A minibinder against an archaeal flavodoxin-like protein

The surface that the binder covered on its target, an archaeal flavodoxin-like domain-containing protein, combined a hydrophobic loop with positively charged side chains on nearby helices.

The target sequence: METLITYDSAKGDAGKVAKAICSGIKQMGFTDVNCKAADKVTAADLQRADVWIMGSPSGFLAGRRIIKVIGGAPRDSNVKGFAFDTRLPGANIGPSEKIAMAMSAKGVDVMGKTYFSLGPGNALIEGEEELAVAYGRNLVNRFR

The starting binder, of 64 residues: MSVEEKKEKALEALEVGRRYIPNDEQAEEFAEFVKEADDVAELRDLLREAFPEGYPEVKEVLDA

Predicted structure:
């Protein structure tokens, strides 16, 4: 089983979250985890993965880079998908909604959506990185 | 209007509407999405997302 984790590198610590999720999955013994910025993801990466975990910070054109990556994937993907975003406290919605919709339109089995909170400077609030690691540990129970 | 003509309008919109985009990095990202767009509908959606208010100078370029 191979997992692709990808993120939009825009300001807002989605990369930090992605790497924390990756660490959590690896702590559970799932070592076939490939964590890449969206601009480094290839069609082969998308095709090989059994699980897609994709995320973006909120903000200008939020989620569009990830949606473009999804659009390049094979139409008949037999993949389980998870979407995440980073957002300021009080935000009702984030790009994980659009990311999940794009995955679903591609035929991906979207298993969940989540978000992580940003504070001043669009940086993760203290403790959120640890929550992302824990999220990664718990996520492996959904791979089945 | 052709995809290439719409792309030219989108780049003009970036020029006149630059101040509505938060920073240089995001302006470059917009330009990359313009270059990568496959059709007019994608460009229209991109422009609506980047310039959600009816900014007069941007609208003038797009309507020309």
């Amino acid at each position: 089983m191979e997992t692709l984790i990808t993120y939009d590198s825009a300001k807002g610590d989605a990369g930090k979250v992605a790497k924390a999720i990756c660490s959590g999955i690896k702590q559970m013994g799932f070592t076939d985890v490939n964590c890449k910025a969206a601009d480094k993801v290839t069609a082969a990466d998308l095709q090989r993965a059994d699980v897609w975990i994709m995320g973006s910070p909120s903000g200008f054109l939020a989620g569009r880079r990830i949606i473009k990556v999804i659009g390049g994937a094979p139409r008949d993907s037999n993949v389980k998908g998870f979407a995440f975003d980073t957002r300021l406290p009080g935000a009702n919605i984030g790009p994980s909604e659009k990311i999940a919709m794009a995955m679903s339109a591609k035929g991906v089995d979207v298993m969940g959506k989540t978000y992580f909170s940003l504070g001043p400077g669009n940086a993760l609030i203290e403790g959120e990185e640890e929550l992302a690691v824990a999220y990664g540990r718990n996520l492996v129970n959904r791979f089945r | 209007m052709s995809v290439e003509e719409k792309k030219e309008k989108a780049l003009e919109a970036l020029e006149v509407g630059r101040r509505y985009i938060p920073n240089d990095e995001q302006a470059e990202e917009f330009a990359e999405f313009v270059k990568e767009a496959d059709d007019v509908a994608e460009l229209r959606d991109l422009l609506r997302e980047a310039f959600p208010e009816g900014y007069p100078e941007v609208k003038e370029v797009l309507d020309a």

On the target, Phe60 and Leu61 lay in the loop, and Arg64, Arg65, Lys68 and Lys98 in the helices. The binder met them mainly with its second and third helices. No binding was measured; every structure and outcome here was computed. Each trial was compared with the parent sequence, the best design up to that point. Substitutions were always in the binder.

In the first trial, with leucine 46 changed to methionine and glutamate 49 to isoleucine, predicted binding was weaker than in the parent sequence. Both third-helix residues had lain against the target's Leu61; Leu46 also touched Arg64, and Glu49 formed salt bridges with Arg64 and Lys98. Isoleucine cannot form such bridges, but the variant had no reliable pose, and neither substitution could be singled out.

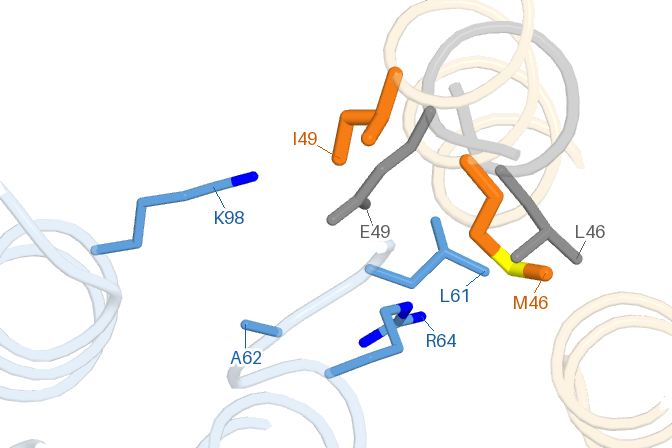
Leucine 46 to methionine and glutamate 49 to isoleucine near Leu61, Ala62, Arg64 and Lys98, with old side chains gray, new ones orange and target residues blue. Here and below, any dashes link polar atoms that lie close in one sampled model; the description keeps to bonds found in a majority of the models.

Isoleucine 21 to phenylalanine with leucine 46 to glutamate made the modelled interaction weaker. Ile21, in a binder loop, had rested on the target's Phe60. The complex was too uncertain to interpret, although a charge beside the target's hydrophobic Leu61 was one plausible cost.

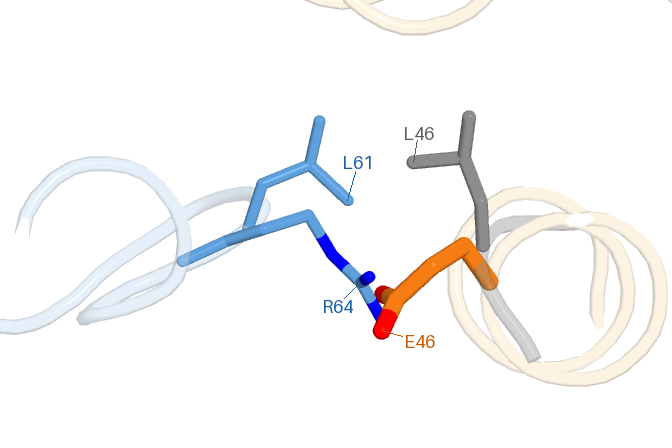
Leucine 46 to glutamate near the target's Leu61 and Arg64, with the variant laid onto the earlier pose.

With glutamate 36 to glutamine and alanine 50 to glycine, the computed affinity was lower. Glu36, in the second helix, had made a salt bridge with the target's Arg65 and a backbone hydrogen bond with Lys68, while Ala50 touched Phe60. No dependable pose emerged. The lost charge, the lost methyl group or glycine's tendency to loosen a helix could each have contributed.

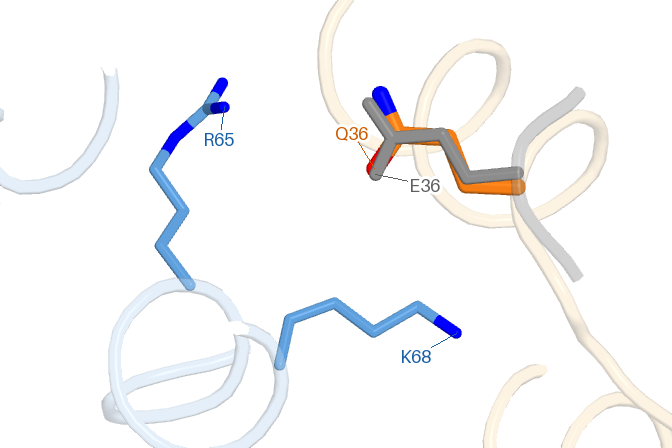
Glutamate 36 to glutamine near the target's Arg65 and Lys68.

The next substitution was leucine 46 to valine, and the predicted hold on the target was much looser. The binder could not be placed with confidence. Since valine is also hydrophobic, leucine's reach toward the target's Leu61 and Arg64, or its particular shape, probably mattered.

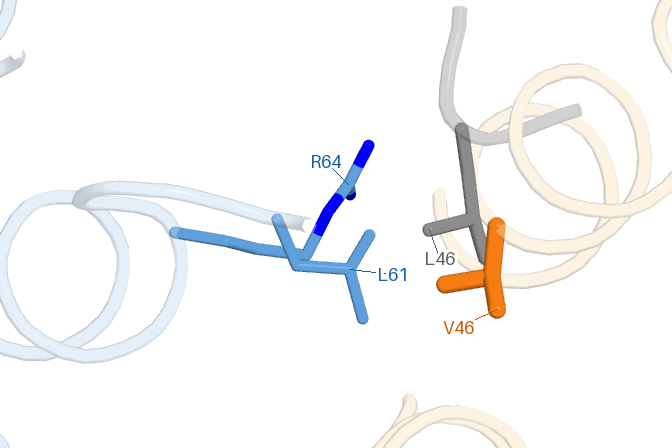
Leucine 46 to valine near the target's Leu61 and Arg64.

Proline 56 to glutamate yielded a far tighter predicted binder, which became the parent sequence. Neither residue at this fourth-helix position made steady contact with the target. Elsewhere, the binder's Glu42 gained a backbone hydrogen bond with Arg64 and packing against Lys68. Binder Pro22 and Phe30 lost their packing on Phe60 and Leu61, respectively, and Glu29 moved away from the target's like-charged Asp8. The effect was presumably indirect, through the helix or the added negative charge.

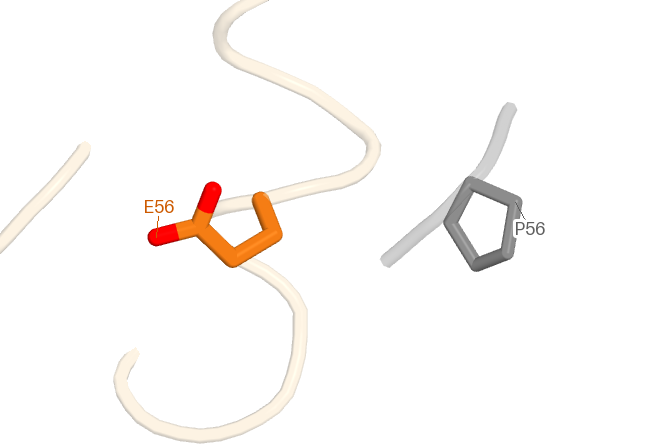
Proline 56 to glutamate, with the old binder laid onto the new pose and no target residue near enough to draw.

In the glutamate 49 to leucine variant, predicted binding was far weaker, and the pose was uncertain. Leucine could in principle still cover the target's Leu61, but could not pair with Arg64 or Lys98. This single substitution suggested that the carboxylate was important.

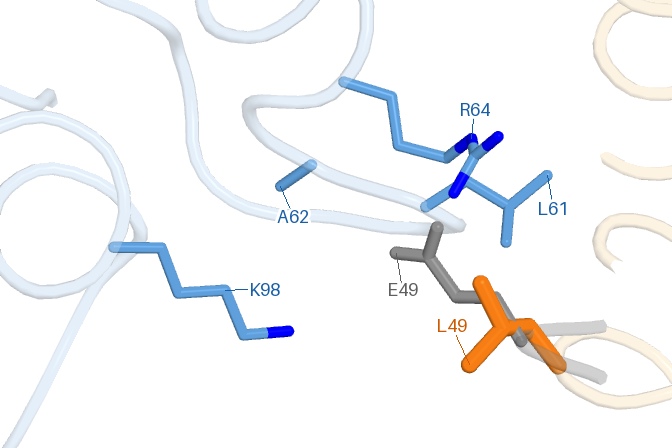
Glutamate 49 to leucine near the target's Leu61, Ala62, Arg64 and Lys98.

Phenylalanine 33 to valine weakened the modelled interaction greatly. From the second helix, the ring had lain against the target's Leu61, Arg64 and Arg65, all of which valine only grazed. The binder's Glu42 also lost its hydrogen bond with Arg64. New contacts from binder Glu29 and Glu49 apparently could not make up for the missing ring.

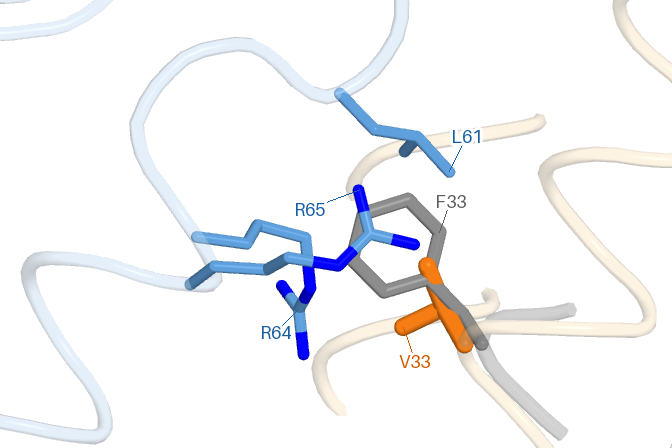
Phenylalanine 33 to valine near the target's Leu61, Arg64 and Arg65.

With isoleucine 21 to leucine and phenylalanine 33 to histidine, the computed affinity was higher, and both were carried forward. Leu21 settled against the target's Phe60, which Ile21 had by then only brushed. His33 kept all three of phenylalanine's partners, offering a more polar ring beside the arginines. The binder's Glu29 gained packing on Phe60 and a salt bridge with Arg65, and Glu36 added packing on Arg65. The credit could not be divided between the substitutions.

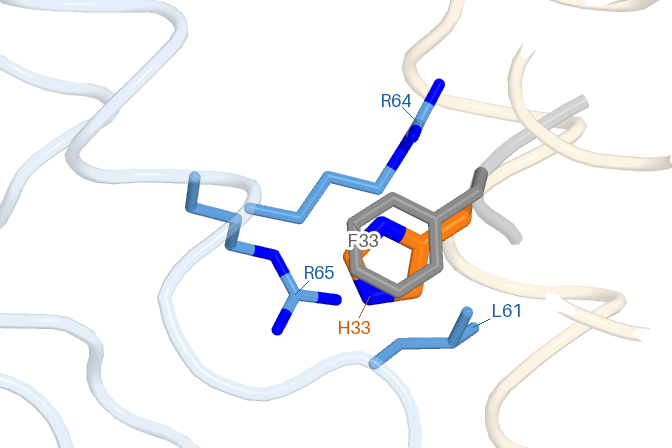
Phenylalanine 33 to histidine near the target's Leu61, Arg64 and Arg65.

Next came proline 22 to glutamate and aspartate 45 to serine, which tightened the predicted hold and entered the parent sequence. Loop position 22 had no steady target contact before or after. In the third helix, Ser45 made a hydrogen bond with the target's Arg64 in place of aspartate's salt bridge. That bridge was apparently dispensable, but the contacts did not explain the gain.

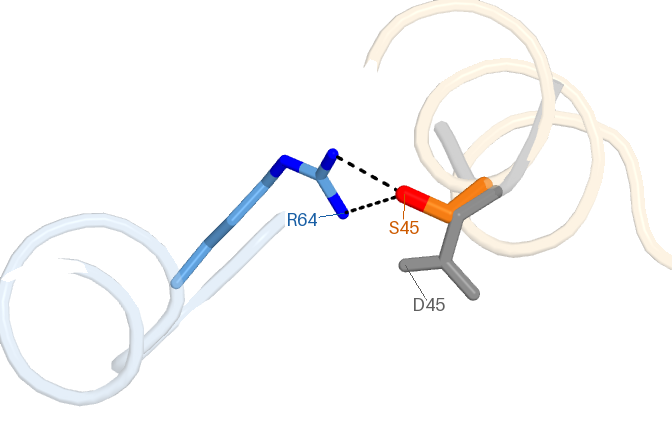
Aspartate 45 to serine near the target's Arg64.

Glutamate 29 to tryptophan with leucine 46 to aspartate yielded a much looser predicted binder. In the second helix, Trp29 spread over the target's Ala10, Phe60, Leu61 and Arg65 and hydrogen-bonded to the Phe60 backbone, but gave up the salt bridge with Arg65. Asp46 traded packing on Leu61 and Arg64 for a salt bridge with Arg64, which lost its packing with binder His33 and its hydrogen bond with Glu42. The new contacts seemingly did not repay these losses.

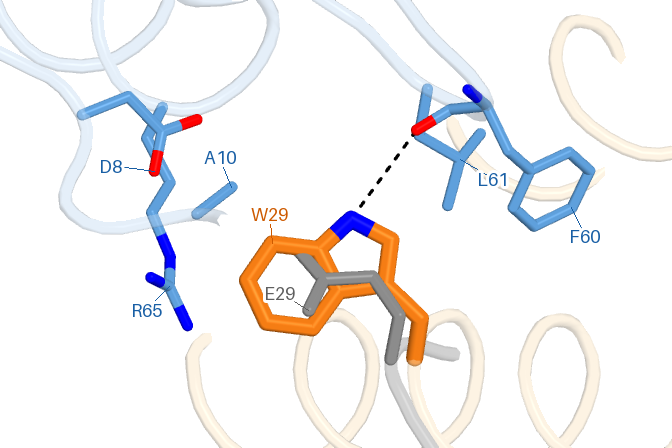
Glutamate 29 to tryptophan near the target's Asp8, Ala10, Phe60, Leu61 and Arg65.

In the variant with serine 2 to threonine and glutamate 32 to alanine, predicted binding was about as strong as in the parent sequence, which was retained. Position 2 had no steady target contact, and both Glu32 and Ala32 only skimmed the target's Arg65. Glu32 had bridged to that arginine in the starting design but now appeared peripheral.

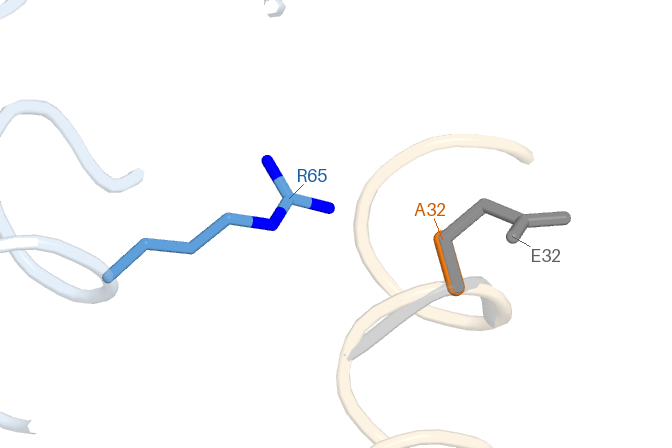
Glutamate 32 to alanine near the target's Arg65.

Alanine 37 to glutamine with glutamate 49 to aspartate made the modelled interaction far weaker. Loop position 37 lost its faint contact with the target's Lys68. Asp49 scarcely reached Arg64 and no longer engaged Leu61 or Lys98. The pose shifted, and the binder's Glu36, Glu42 and Ser45 each lost a contact. Aspartate keeps the charge but is one carbon shorter, so length probably mattered too.

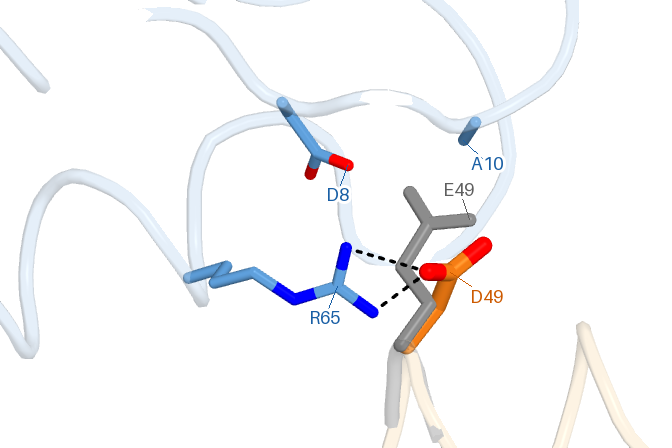
Glutamate 49 to aspartate, with the old binder laid onto the new pose and the target's Asp8, Ala10 and Arg65 drawn.

With aspartate 38 to serine and serine 45 to asparagine, the computed affinity was lower. In the loop between the second and third helices, Ser38 replaced a salt bridge to the target's Lys68 with a hydrogen bond, while Asn45 kept the hydrogen bond to Arg64. The lost charge was a plausible cause, though it was not tested alone.

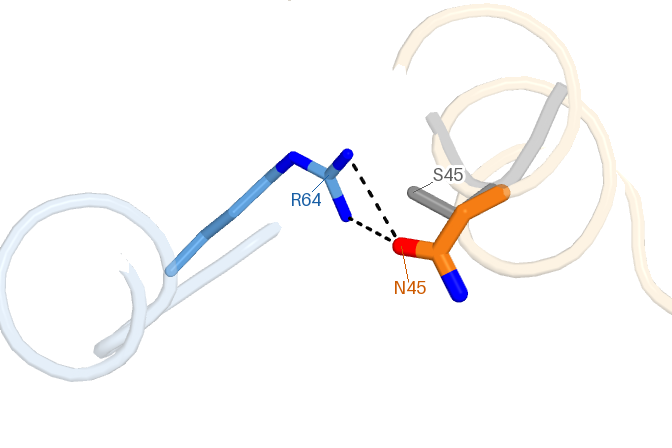
Serine 45 to asparagine near the target's Arg64.

The pairing of leucine 21 to glutamine and phenylalanine 30 to glycine greatly loosened the predicted hold, leaving no trustworthy pose. Leu21 had packed against the target's Phe60, a role less suited to a polar amide. Phe30 had only lightly touched Phe60 and Leu61, but glycine there may have destabilized the binder's second helix.

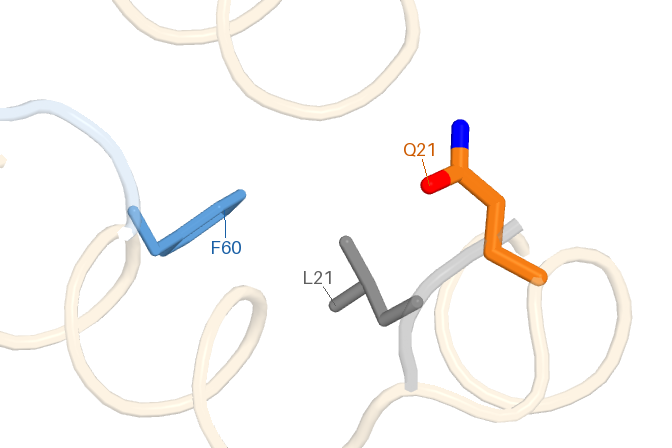
Leucine 21 to glutamine near the target's Phe60, with the variant laid onto the earlier pose.

Histidine 33 to leucine yielded a looser predicted binder. Leucine kept the target's Leu61 and Arg65 but lost Arg64, and the binder's Glu42 lost its hydrogen bond to that arginine, as it had with Val33. Extra packing by binder Glu49 and Ala50 did not compensate. A flat ring seemed to fit here better than a branched aliphatic chain.

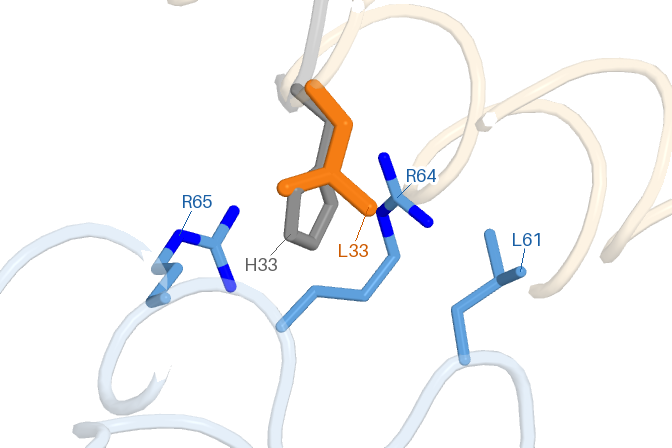
Histidine 33 to leucine near the target's Leu61, Arg64 and Arg65.

In the variant with glutamate 25 to phenylalanine and glutamate 36 to arginine, predicted binding was weaker. Phe25, in the second helix, lost glutamate's salt bridge with the target's Lys11 and found no steady partner. Arg36 kept the backbone hydrogen bond with Lys68 but placed a positive charge beside Arg65, where a salt bridge had been. Either change in charge could have been responsible.

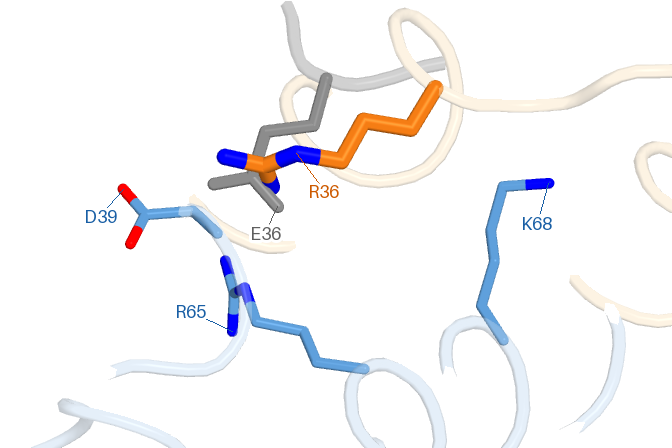
Glutamate 36 to arginine near the target's Asp39, Arg65 and Lys68.

Glutamine 26 to tryptophan with histidine 33 to tryptophan made the modelled interaction much weaker. Trp26 lay against the target's Phe60 as glutamine had, and Trp33 added Lys68 to histidine's partners. However, the binder's Glu29 lost its bridge to Arg65, Glu42 its packing on Lys68, and Glu49 its packing on Leu61. One or both bulky rings may have displaced these neighbors.

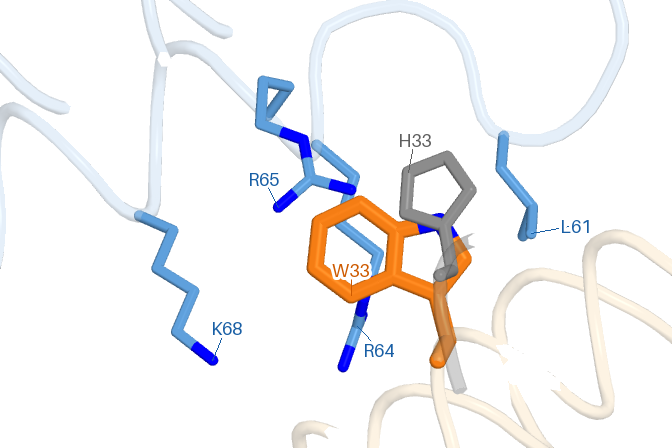
Histidine 33 to tryptophan near the target's Leu61, Arg64, Arg65 and Lys68.

With glutamate 25 to isoleucine and glutamate 49 to arginine, the computed affinity was far lower, and no credible pose was found. The substitutions removed the acidic partners of the target's Lys11, Arg64 and Lys98 at these positions, and Arg49 would be expected to repel the latter two.

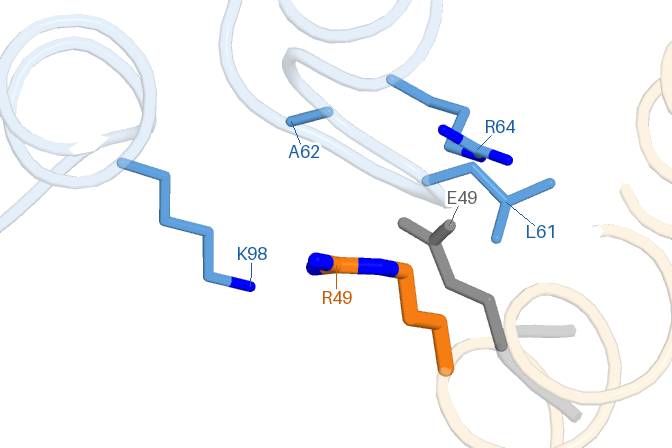
Glutamate 49 to arginine near the target's Leu61, Ala62, Arg64 and Lys98.

Glutamate 29 to tyrosine with glutamate 42 to aspartate left the predicted hold much looser. The glutamates had engaged the target's Phe60, Arg64, Arg65 and Lys68. The variant adopted a different pose, with Tyr29 hydrogen-bonded to Arg142, and Asp42 making a salt bridge with Arg137 and a backbone hydrogen bond with Asn138. One or both glutamates probably helped to secure the original site.

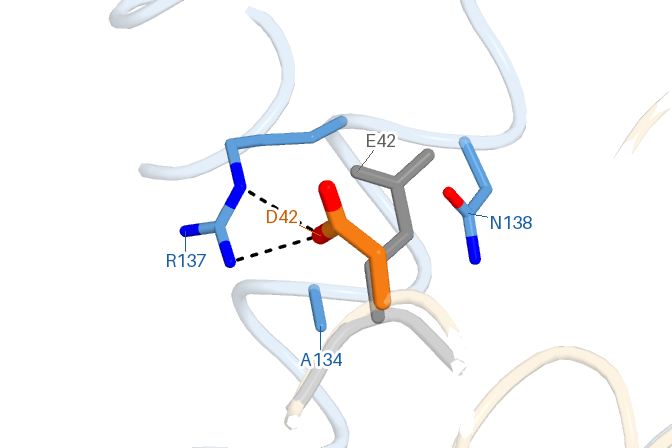
Glutamate 42 to aspartate, with the old binder laid onto the new pose and the target's Ala134, Arg137 and Asn138 drawn.

The best design carried isoleucine 21 to leucine, proline 22 to glutamate, phenylalanine 33 to histidine, aspartate 45 to serine and proline 56 to glutamate. It was predicted to bind far more strongly than the starting design, with a confidently modelled interface.

Its sequence: MSVEEKKEKALEALEVGRRYLENDEQAEEFAEHVKEADDVAELRSLLREAFPEGYEEVKEVLDA

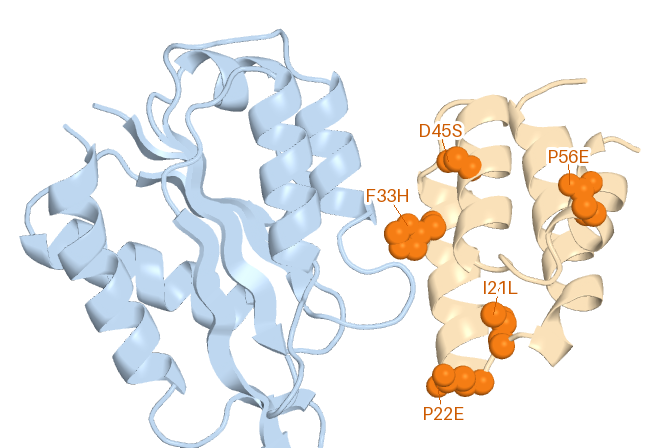
The final complex, with the target pale blue, the binder pale orange and side chains that differ from the start shown as orange spheres.

For this target, the predictions favored close packing on Phe60 and Leu61, bordered by acidic side chains. The binder's Leu21, Gln26, Glu29 and Ala50 covered Phe60, while Leu46 and a ring of moderate size at position 33 met Leu61 and Arg64. Single substitutions gave the clearest support to that leucine, that ring, and Glu49, which reached Leu61, Arg64 and Lys98. Paired substitutions suggested keeping the acids facing Lys11 (binder Glu25), Arg65 (Glu29 and Glu36) and Lys68 (Asp38 and Glu42). Serine sufficed at position 45, and glutamate was preferred to proline at 56, away from the interface. The predictions disfavored shorter or charged residues at 46, aliphatic residues at 33 and every replacement tried for Glu49. With less certainty, they also argued against glycine in the contact helices, added tryptophans and positive charges facing the target's arginines.